The target is a beta-hydroxyacyl-ACP dehydratase from Bacteroidota, an enzyme of bacterial fatty acid synthesis. The site in question spans a helix near its N-terminus, a central helix, a neighboring strand and a stretch near its C-terminus.

Target sequence: MTKKEIHTKIREMRFILLDRIDELAISRYASGVKCVSMTDDIFNHHFPGYPIMPGSLIMEGLAQLSGVLFEYSLLKKGHTHKRAVLTLVNRMKFRRVVVPGDKLEYKSEVKVFYPDEYAVATVTAMCDGELCAEGELMYGFLDILDSRLKQTSLELIEEALKNTKITTIE

The starting design is a helical minibinder of 64 residues: SRAYELAVEFVAKQLGISPDEVRELVKEAIESLKNGSDEENPEFAYEFLRLFFNALVIAKYYSQ

This is the structural model for those sequences.
Amino acid sequence: MTKKEIHTKIREMRFILLDRIDELAISRYASGVKCVSMTDDIFNHHFPGYPIMPGSLIMEGLAQLSGVLFEYSLLKKGHTHKRAVLTLVNRMKFRRVVVPGDKLEYKSEVKVFYPDEYAVATVTAMCDGELCAEGELMYGFLDILDSRLKQTSLELIEEALKNTKITTIE
Amino acid sequence: SRAYELAVEFVAKQLGISPDEVRELVKEAIESLKNGSDEENPEFAYEFLRLFFNALVIAKYYSQ
């Protein structure tokens, strides 16, 4: 596999555990969905004849949603040189087993947002009106020195959000 | 460490490459961001490390 092919796959994977983002309120919250399917490649080894969505992949989807929330909020507030990187998972609790056929409804709500220091989101995953997971995700910020990254990241984020209801800070 | 190996395995599976290839990409991406890339792909280094650090941080949580 060439580096170009690997890079394309990495960009596609940014949202592979998050099927869509329905709403993003800048610096406040975001919501999204992951529909769990038997055809998802994760069930080949977890577990034959007993497919369960791993908690680590639920956390990955919540991290993808929260990452977009913070990065788009940084962009719209003029911090175009910054990128959000997950630094800590805290108090993550799994309340229900998730299986193929389940629709996971994710929400990420800003708890703390200091663009020059760090940010924290409280996150939940709901399925059939039941709480499946809840916890906190902490993000740090990287300063991007290469101007090529600033433009490319903007285009990627805007493509991911083109069908999203965007709400500005009130 | 255990979290590092879990992250390597997760990323290897997601990208369809070997764990050794993932380890090499981690080293290359870190070097690229620290020393400035002589490659035309600074996006690759950041995008790859973002993916890897997500996996690593989540794996650390499961390993405690």
């Amino acid at each position: 596999m060439t580096k170009k092919e690997i890079h394309t796959k990495i960009r596609e994977m940014r949202f592979i555990l998050l099927d869509r983002i329905d709403e993003l309120a800048i610096s406040r919250y975001a919501s999204g969905v992951k529909c769990v399917s038997m055809t998802d490649d994760i069930f080949n080894h977890h577990f034959p004849g007993y497919p369960i969505m791993p908690g680590s992949l639920i956390m990955e989807g919540l991290a993808q949603l929260s990452g977009v929330l913070f990065e788009y909020s940084l962009l719209k507030k003029g911090h175009t040189h910054k990128r959000a990187v997950l630094t800590l998972v805290n108090r993550m609790k799994f309340r229900r087993v998730v299986v193929p056929g389940d629709k996971l409804e994710y929400k990420s709500e800003v708890k703390v947002f200091y663009p020059d220091e760090y940010a924290v989101a409280t996150v939940t995953a709901m399925c059939d009106g039941e709480l499946c997971a809840e916890g906190e995700l902490m993000y740090g910020f990287l300063d991007i020195l290469d101007s090529r990254l600033k433009q490319t990241s903007l285009e990627l984020i805007e493509e991911a959000l083109k069908n999203t209801k965007i709400t500005t800070i009130e | 460490s255990r979290a590092y190996e879990l992250a390597v395995e997760f990323v290897a599976k997601q990208l369809g490459i070997s764990p050794d290839e993932v380890r090499e990409l981690v080293k290359e991406a870190i070097e690229s961001l620290k020393n400035g890339s002589d490659e035309e792909n600074p996006e690759f280094a950041y995008e790859f490390l973002r993916l890897f650090f997500n996996a690593l941080v989540i794996a650390k949580y499961y390993s405690q």

The binder lays its third helix across the site, while its first two helices meet mainly the target's N-terminal helix. Each mutant is built on and compared with the parent, the best design so far. All structures and changes in binding here are a computational model's predictions, not experimental observations.

## Mutant 1: Y61I

Binder Tyr61, near the end of the third helix, rests against target Met59, Val89, Asn90 and Met92 and hydrogen-bonds to the Met92 backbone. With Y61I, the design is far less likely to bind, by the model, which can no longer place it reliably. Isoleucine probably lacks the reach to fill this spot, and its side chain cannot make the hydrogen bond.

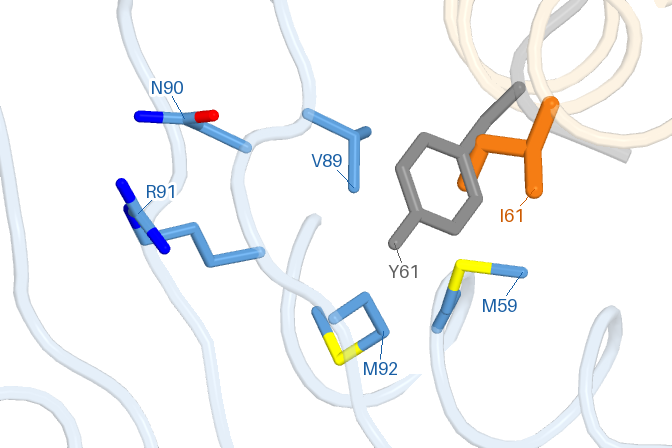
Y61I, with the old side chain in gray, the new one in orange, and target Met59, Val89, Asn90, Arg91 and Met92 in blue. Here and below, any dashes link polar atoms that lie close in one sampled model; only those that persist from model to model count as bonds in the text.

## Mutant 2: F44L and E47V

Both positions face the target's N-terminal helix, where binder Phe44 touches Ile6, His7 and Ile10 and binder Glu47 forms a salt bridge with Arg11. The pair is predicted to be harmless but no improvement, so the parent stays. Leucine meets target His7 and Arg11, and valine meets Ile10 and Leu156. New nonpolar contact may offset the lost salt bridge.

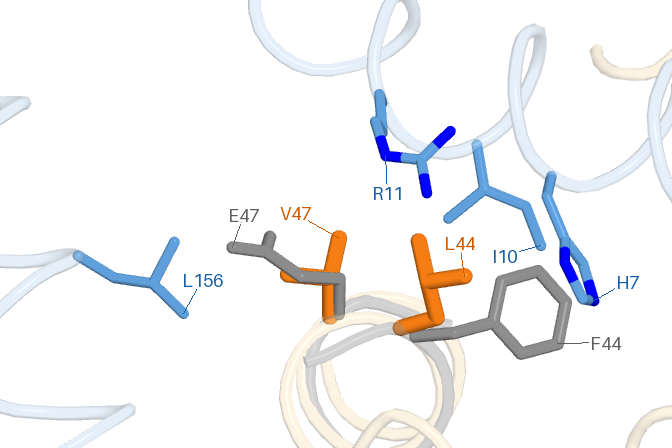
F44L and E47V near target His7, Ile10, Arg11 and Leu156, with the old binder laid onto the new pose.

## Mutant 3: F44Y, E47Y and F48Y

Tyrosines replace the same two binder residues and also Phe48, which touches target Ile10. This mutant comes out behind in the prediction and has no dependable placement. Three bulky, hydroxyl-tipped rings may crowd the target helix, though no single mutation can be blamed.

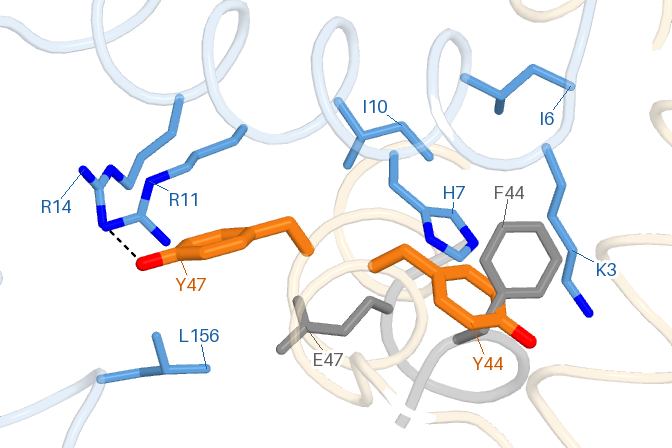
F44Y and E47Y beside target residues including Ile6, His7, Ile10 and Arg11.

## Mutant 4: E43Q and V57R

Binder Glu43 pairs with target Arg11 and touches Leu149 and Thr152, while binder Val57 lies on the target strand at Leu86, Thr87 and Leu88. The two mutations are expected to reduce affinity. Glutamine hydrogen-bonds to target Thr152, and arginine to the Leu86 backbone. These bonds may not repay losing a salt bridge and putting a long, charged side chain on a largely nonpolar patch.

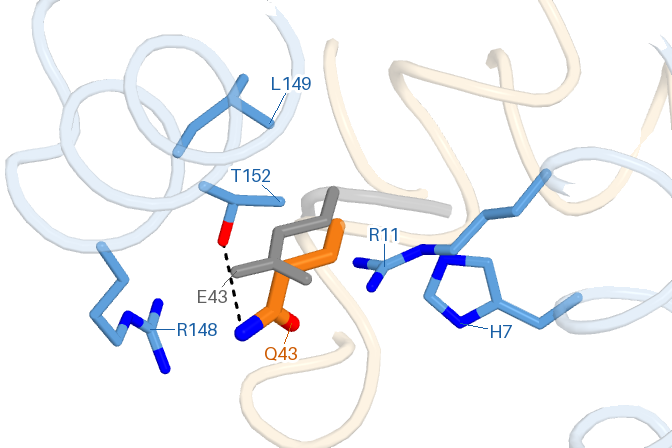
E43Q among target His7, Arg11, Arg148, Leu149 and Thr152.

## Mutant 5: A55Q

Binder Ala55, on the third helix, only grazes Glu60 of the target's central helix. A55Q is predicted to be helpful, and this mutant becomes the parent. Glutamine hydrogen-bonds to target Glu60. The gain probably comes from a side chain long enough to offer that carboxylate a donor.

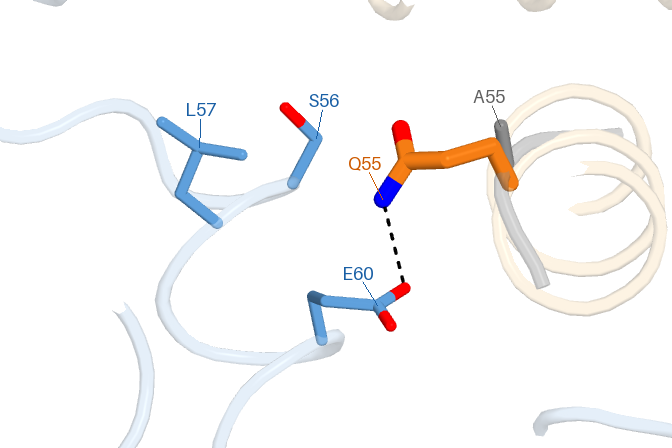
A55Q with target Ser56, Leu57 and Glu60.

## Mutant 6: L25T

Leu25, on the binder's second helix, leans on target Ile6. Threonine here leaves the design less likely to bind, by the model. It makes no consistent contact with the target. Being shorter, more polar and less suited to a helix, it may weaken both this nonpolar patch and the binder's own fold.

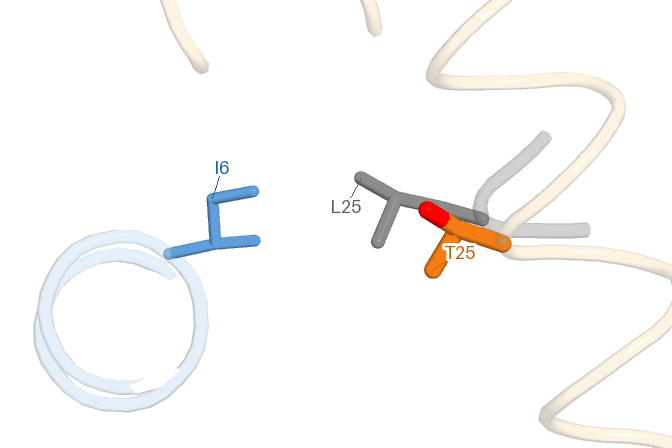
L25T opposite target Ile6.

## Mutant 7: I58A

Binder Ile58 sits against Ser56 and Met59 of the target's central helix. I58A is expected to reduce affinity sharply, and the model finds no convincing arrangement of the complex. A lone methyl group probably leaves a hollow where the two helices fitted together.

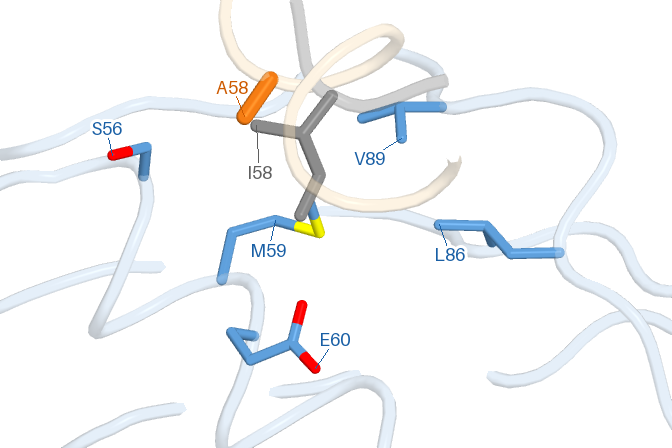
I58A with target Ser56, Met59, Glu60, Leu86 and Val89.

## Mutant 8: L15E, E28W and F44T

One residue changes in each binder helix. Leu15 touches target Lys9 and Ile10, Glu28 pairs with target Lys3, and Phe44 covers target Ile6, His7 and Ile10. Together the mutations are predicted to be harmful. Tryptophan takes over Phe44's partners, threonine keeps only Ile10, and the new glutamate shifts to target Met13 and Phe15. Turning two hydrophobic residues polar may cost more than the tryptophan returns.

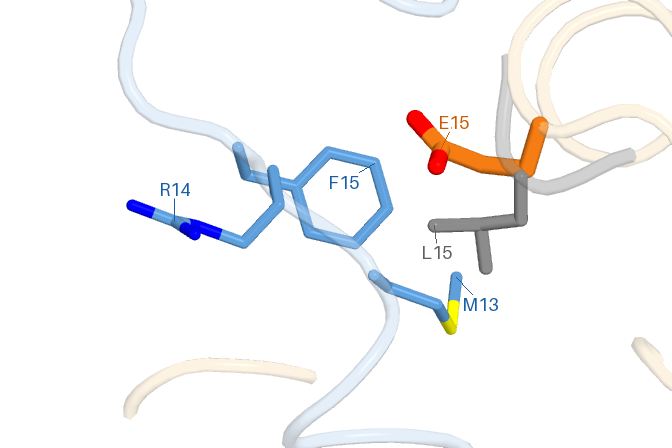
L15E near target Met13, Arg14 and Phe15, with the old binder laid onto the new pose.

## Mutant 9: E47G, I58F and Y62H

In this parent, binder Glu47 pairs with target Arg14 and touches Leu156, while binder Ile58 and Tyr62 both meet target Ser56 and Met59. The prediction puts this mutant behind. Phenylalanine extends to target Glu60, Leu86 and Val89, but histidine keeps only Met59 and glycine has no lasting contact. Glycine may also loosen the helix, and the larger ring at 58 need not fit better for touching more.

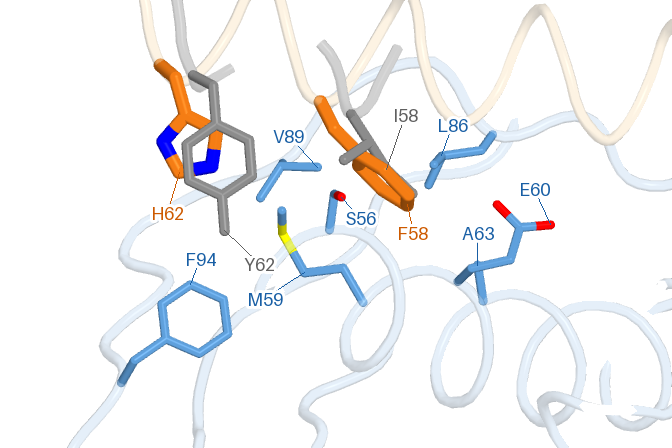
I58F and Y62H by target residues including Ser56, Met59, Glu60, Leu86 and Val89.

## Mutant 10: E28K and Q55I

Binder Glu28 forms a salt bridge with target Lys3, and binder Gln55 hydrogen-bonds to target Glu60. Replacing both is predicted to be very harmful. The new lysine finds no stable partner on the target, and isoleucine only brushes Glu60. Losing both polar links is the likely cause, consistent with the earlier gain from A55Q.

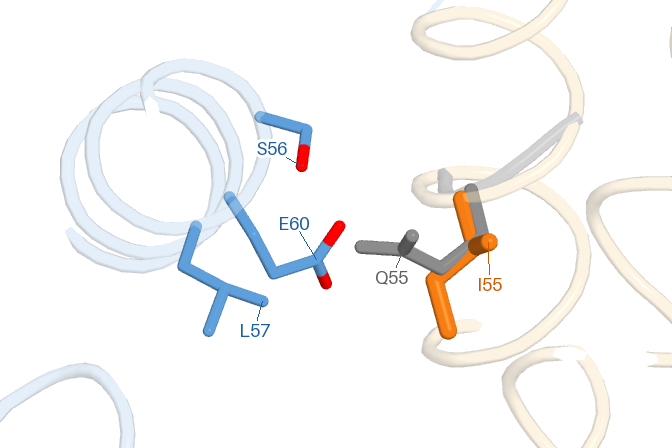
Q55I with target Ser56, Leu57 and Glu60.

## Mutant 11: Q14K

Gln14, on the binder's first helix, contacts target Met13 and Leu57. Q14K is expected to enhance affinity and is carried forward. Lysine stays against target Met13, and there is now a backbone hydrogen bond with target Lys9. Positive charge may suit the nearby target Glu60, although no salt bridge appears in this structure.

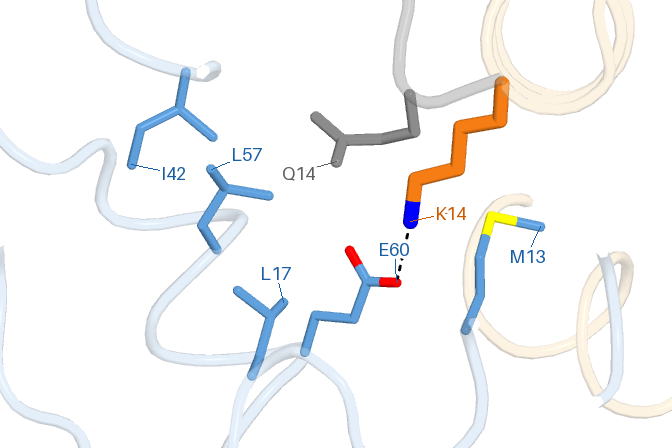
Q14K with target Met13, Leu17, Ile42, Leu57 and Glu60.

## Mutant 12: E47D and Y62E

Binder Glu47 now hydrogen-bonds to target His7 and pairs with Arg11. Binder Tyr62 touches target Gly55, Ser56, Met59 and Phe94 and hydrogen-bonds to the Ser56 backbone. The double mutant comes out ahead in the prediction and becomes the parent.

Aspartate keeps both polar links and nestles against target His7, while glutamate retains the Ser56 bond and the Met59 contact. The shorter acid at 47 may fit more snugly, but the contacts do not clearly explain the gain, and neither mutation is tested alone.

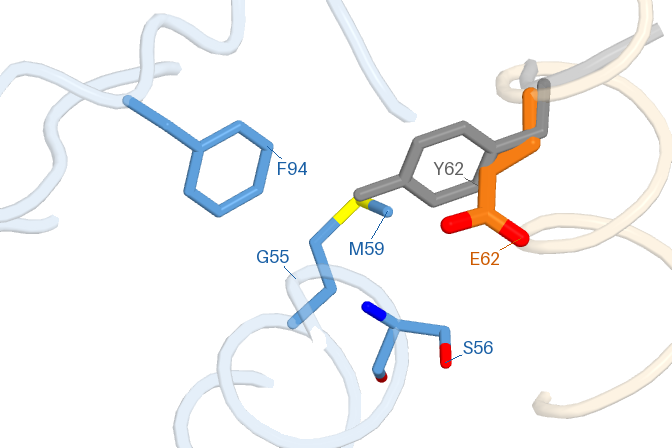
Y62E beside target Gly55, Ser56, Met59 and Phe94.

## Mutant 13: P42L, F53A and V57A

Binder Pro42, early in the third helix, touches target Asp146 and Arg148. Further along, Phe53 rests on target Val85, and Val57 on target Leu86, Thr87 and Leu88. By the model, this mutant is more likely to bind, so all three mutations are kept.

Leucine meets target Asp146 and Leu149, Ala53 skims the strand, and Ala57 holds only Leu86. Elsewhere, binder Lys14 gains a salt bridge with target Glu60, and binder Asn41 a hydrogen bond to target Lys3. Leucine and alanine both favor helices, so a steadier, better-seated third helix is one possible reason.

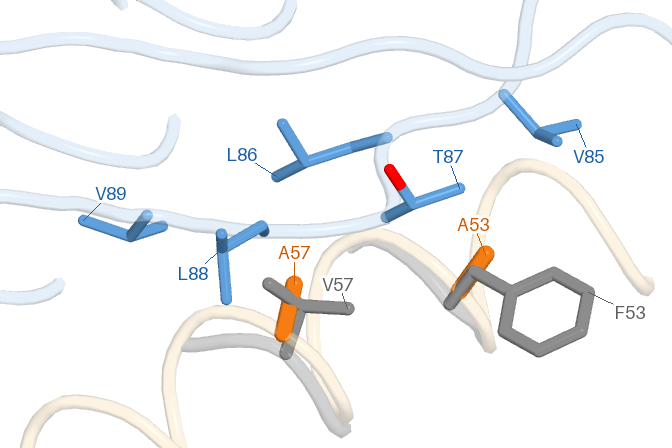
F53A and V57A along the target strand from Val85 to Val89.

## Mutant 14: A57P

Binder Ala57 touches target Leu86 from within the third helix. A57P falls far behind in the prediction, with no trustworthy placement on the target. Proline lacks the backbone hydrogen a helix needs, and probably distorts the segment carrying binder Ile58 and Tyr61.

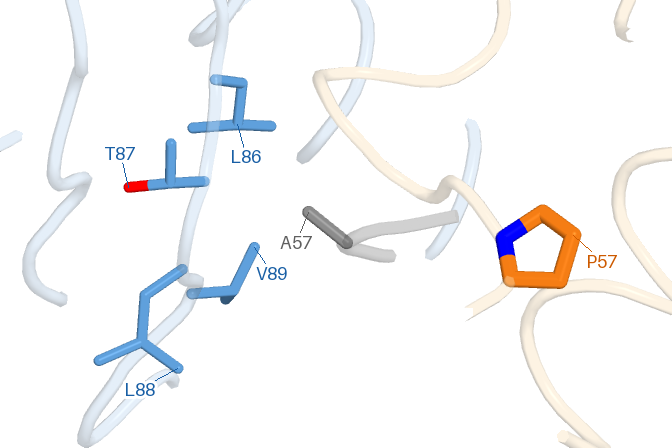
A57P near target Leu86 to Val89, with the mutant laid onto the parent's pose.

## Mutant 15: E39Y, L42W and Y61R

Binder Glu39 touches target Arg148, Leu42 touches target Asp146 and Leu149, and Tyr61 still sits among target Met59, Val89, Asn90 and Met92. A large drop in affinity is expected from these mutations. The new tyrosine hydrogen-bonds to the target Arg148 backbone, tryptophan keeps only Leu149, and arginine preserves the Met92 bond but loses Asn90. Charge may be unwelcome among position 61's nonpolar neighbors, though the other two mutations could contribute.

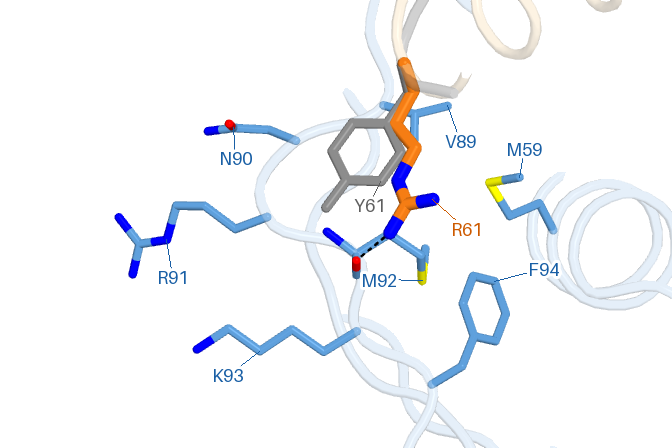
Y61R with target Met59 and Val89 to Phe94.

## Mutant 16: L15A

Binder Leu15 lies against target Lys9 and Ile10, with a backbone hydrogen bond to Lys9. L15A is predicted to be harmful. Alanine makes only glancing contact there, and binder Lys14 trades target Glu60 for Asp41. Leucine's bulk probably helps seat the first helix.

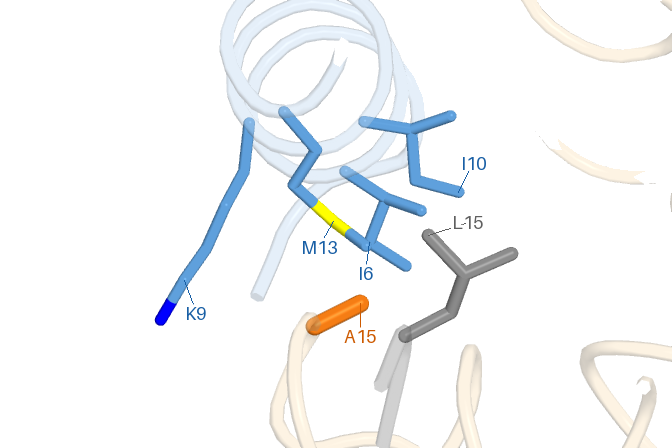
L15A with target Ile6, Lys9, Ile10 and Met13.

## Mutant 17: A53V and A57R

Binder Ala53 lightly brushes target Val85 and Leu86, and binder Ala57 rests on Leu86. The mutant is much less likely to bind, by the model. Valine does reach target Val85, and arginine touches Leu86 and hydrogen-bonds to the Thr87 backbone, so the contacts do not explain the loss. As in mutant 4, arginine may be costly to hold against this strand, but it is never tested alone.

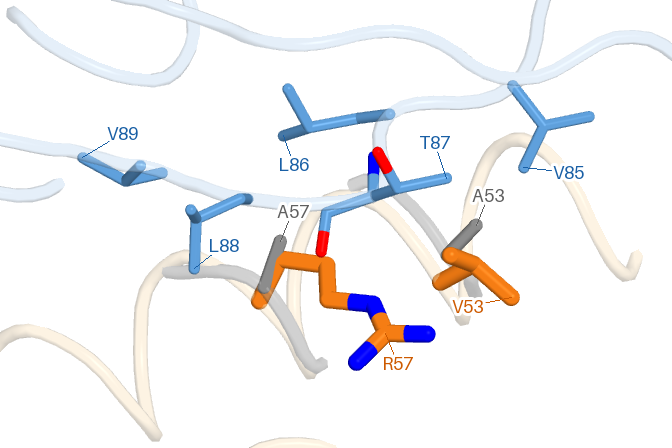
A53V and A57R along target Val85 to Val89.

## The final design

The best design is mutant 13, which carries Q14K, P42L, E47D, F53A, A55Q, V57A and Y62E. It comes out far ahead of the starting design in the prediction, and its interface is modelled with confidence.

Final sequence: SRAYELAVEFVAKKLGISPDEVRELVKEAIESLKNGSDEENLEFAYDFLRLFANQLAIAKYESQ

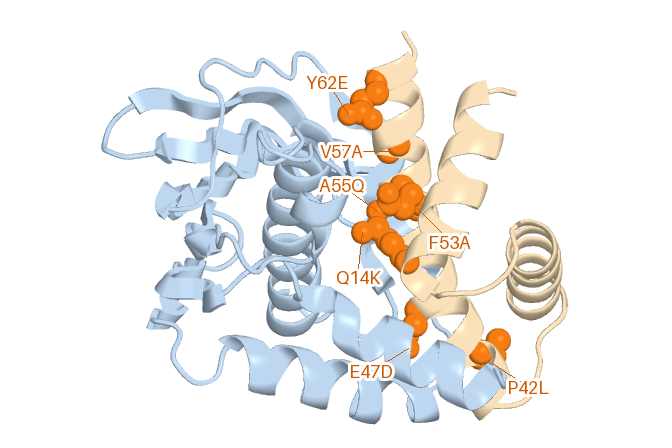
The final complex, with the target in pale blue, the binder in pale orange and the side chains that differ from the start as orange spheres.

## What this target wants

The predictions favor a binder anchored in two places. Around target Met59, they call for binder Tyr61, with its ring and hydrogen bond, and a branched hydrophobic residue such as Ile58. On the target's N-terminal helix, they favor leucines at binder positions 15 and 25 and, less certainly, phenylalanine or leucine at 44.

Polar partners add to these anchors. Near target Glu60, glutamine at binder position 55 and lysine at 14 each improve predicted binding as single mutations. Aspartate at 47, facing target His7 and Arg11, is favored together with glutamate at 62. Leucine at 42 and alanines at 53 and 57 are likewise supported only as a set.

The predictions argue against shrinking the anchors or putting proline at 57. With less certainty, since these came alongside other mutations, they also disfavor arginine at 57 or 61, glutamate at 15 and isoleucine at 55. Along the target strand, small helix-forming side chains appear to be enough.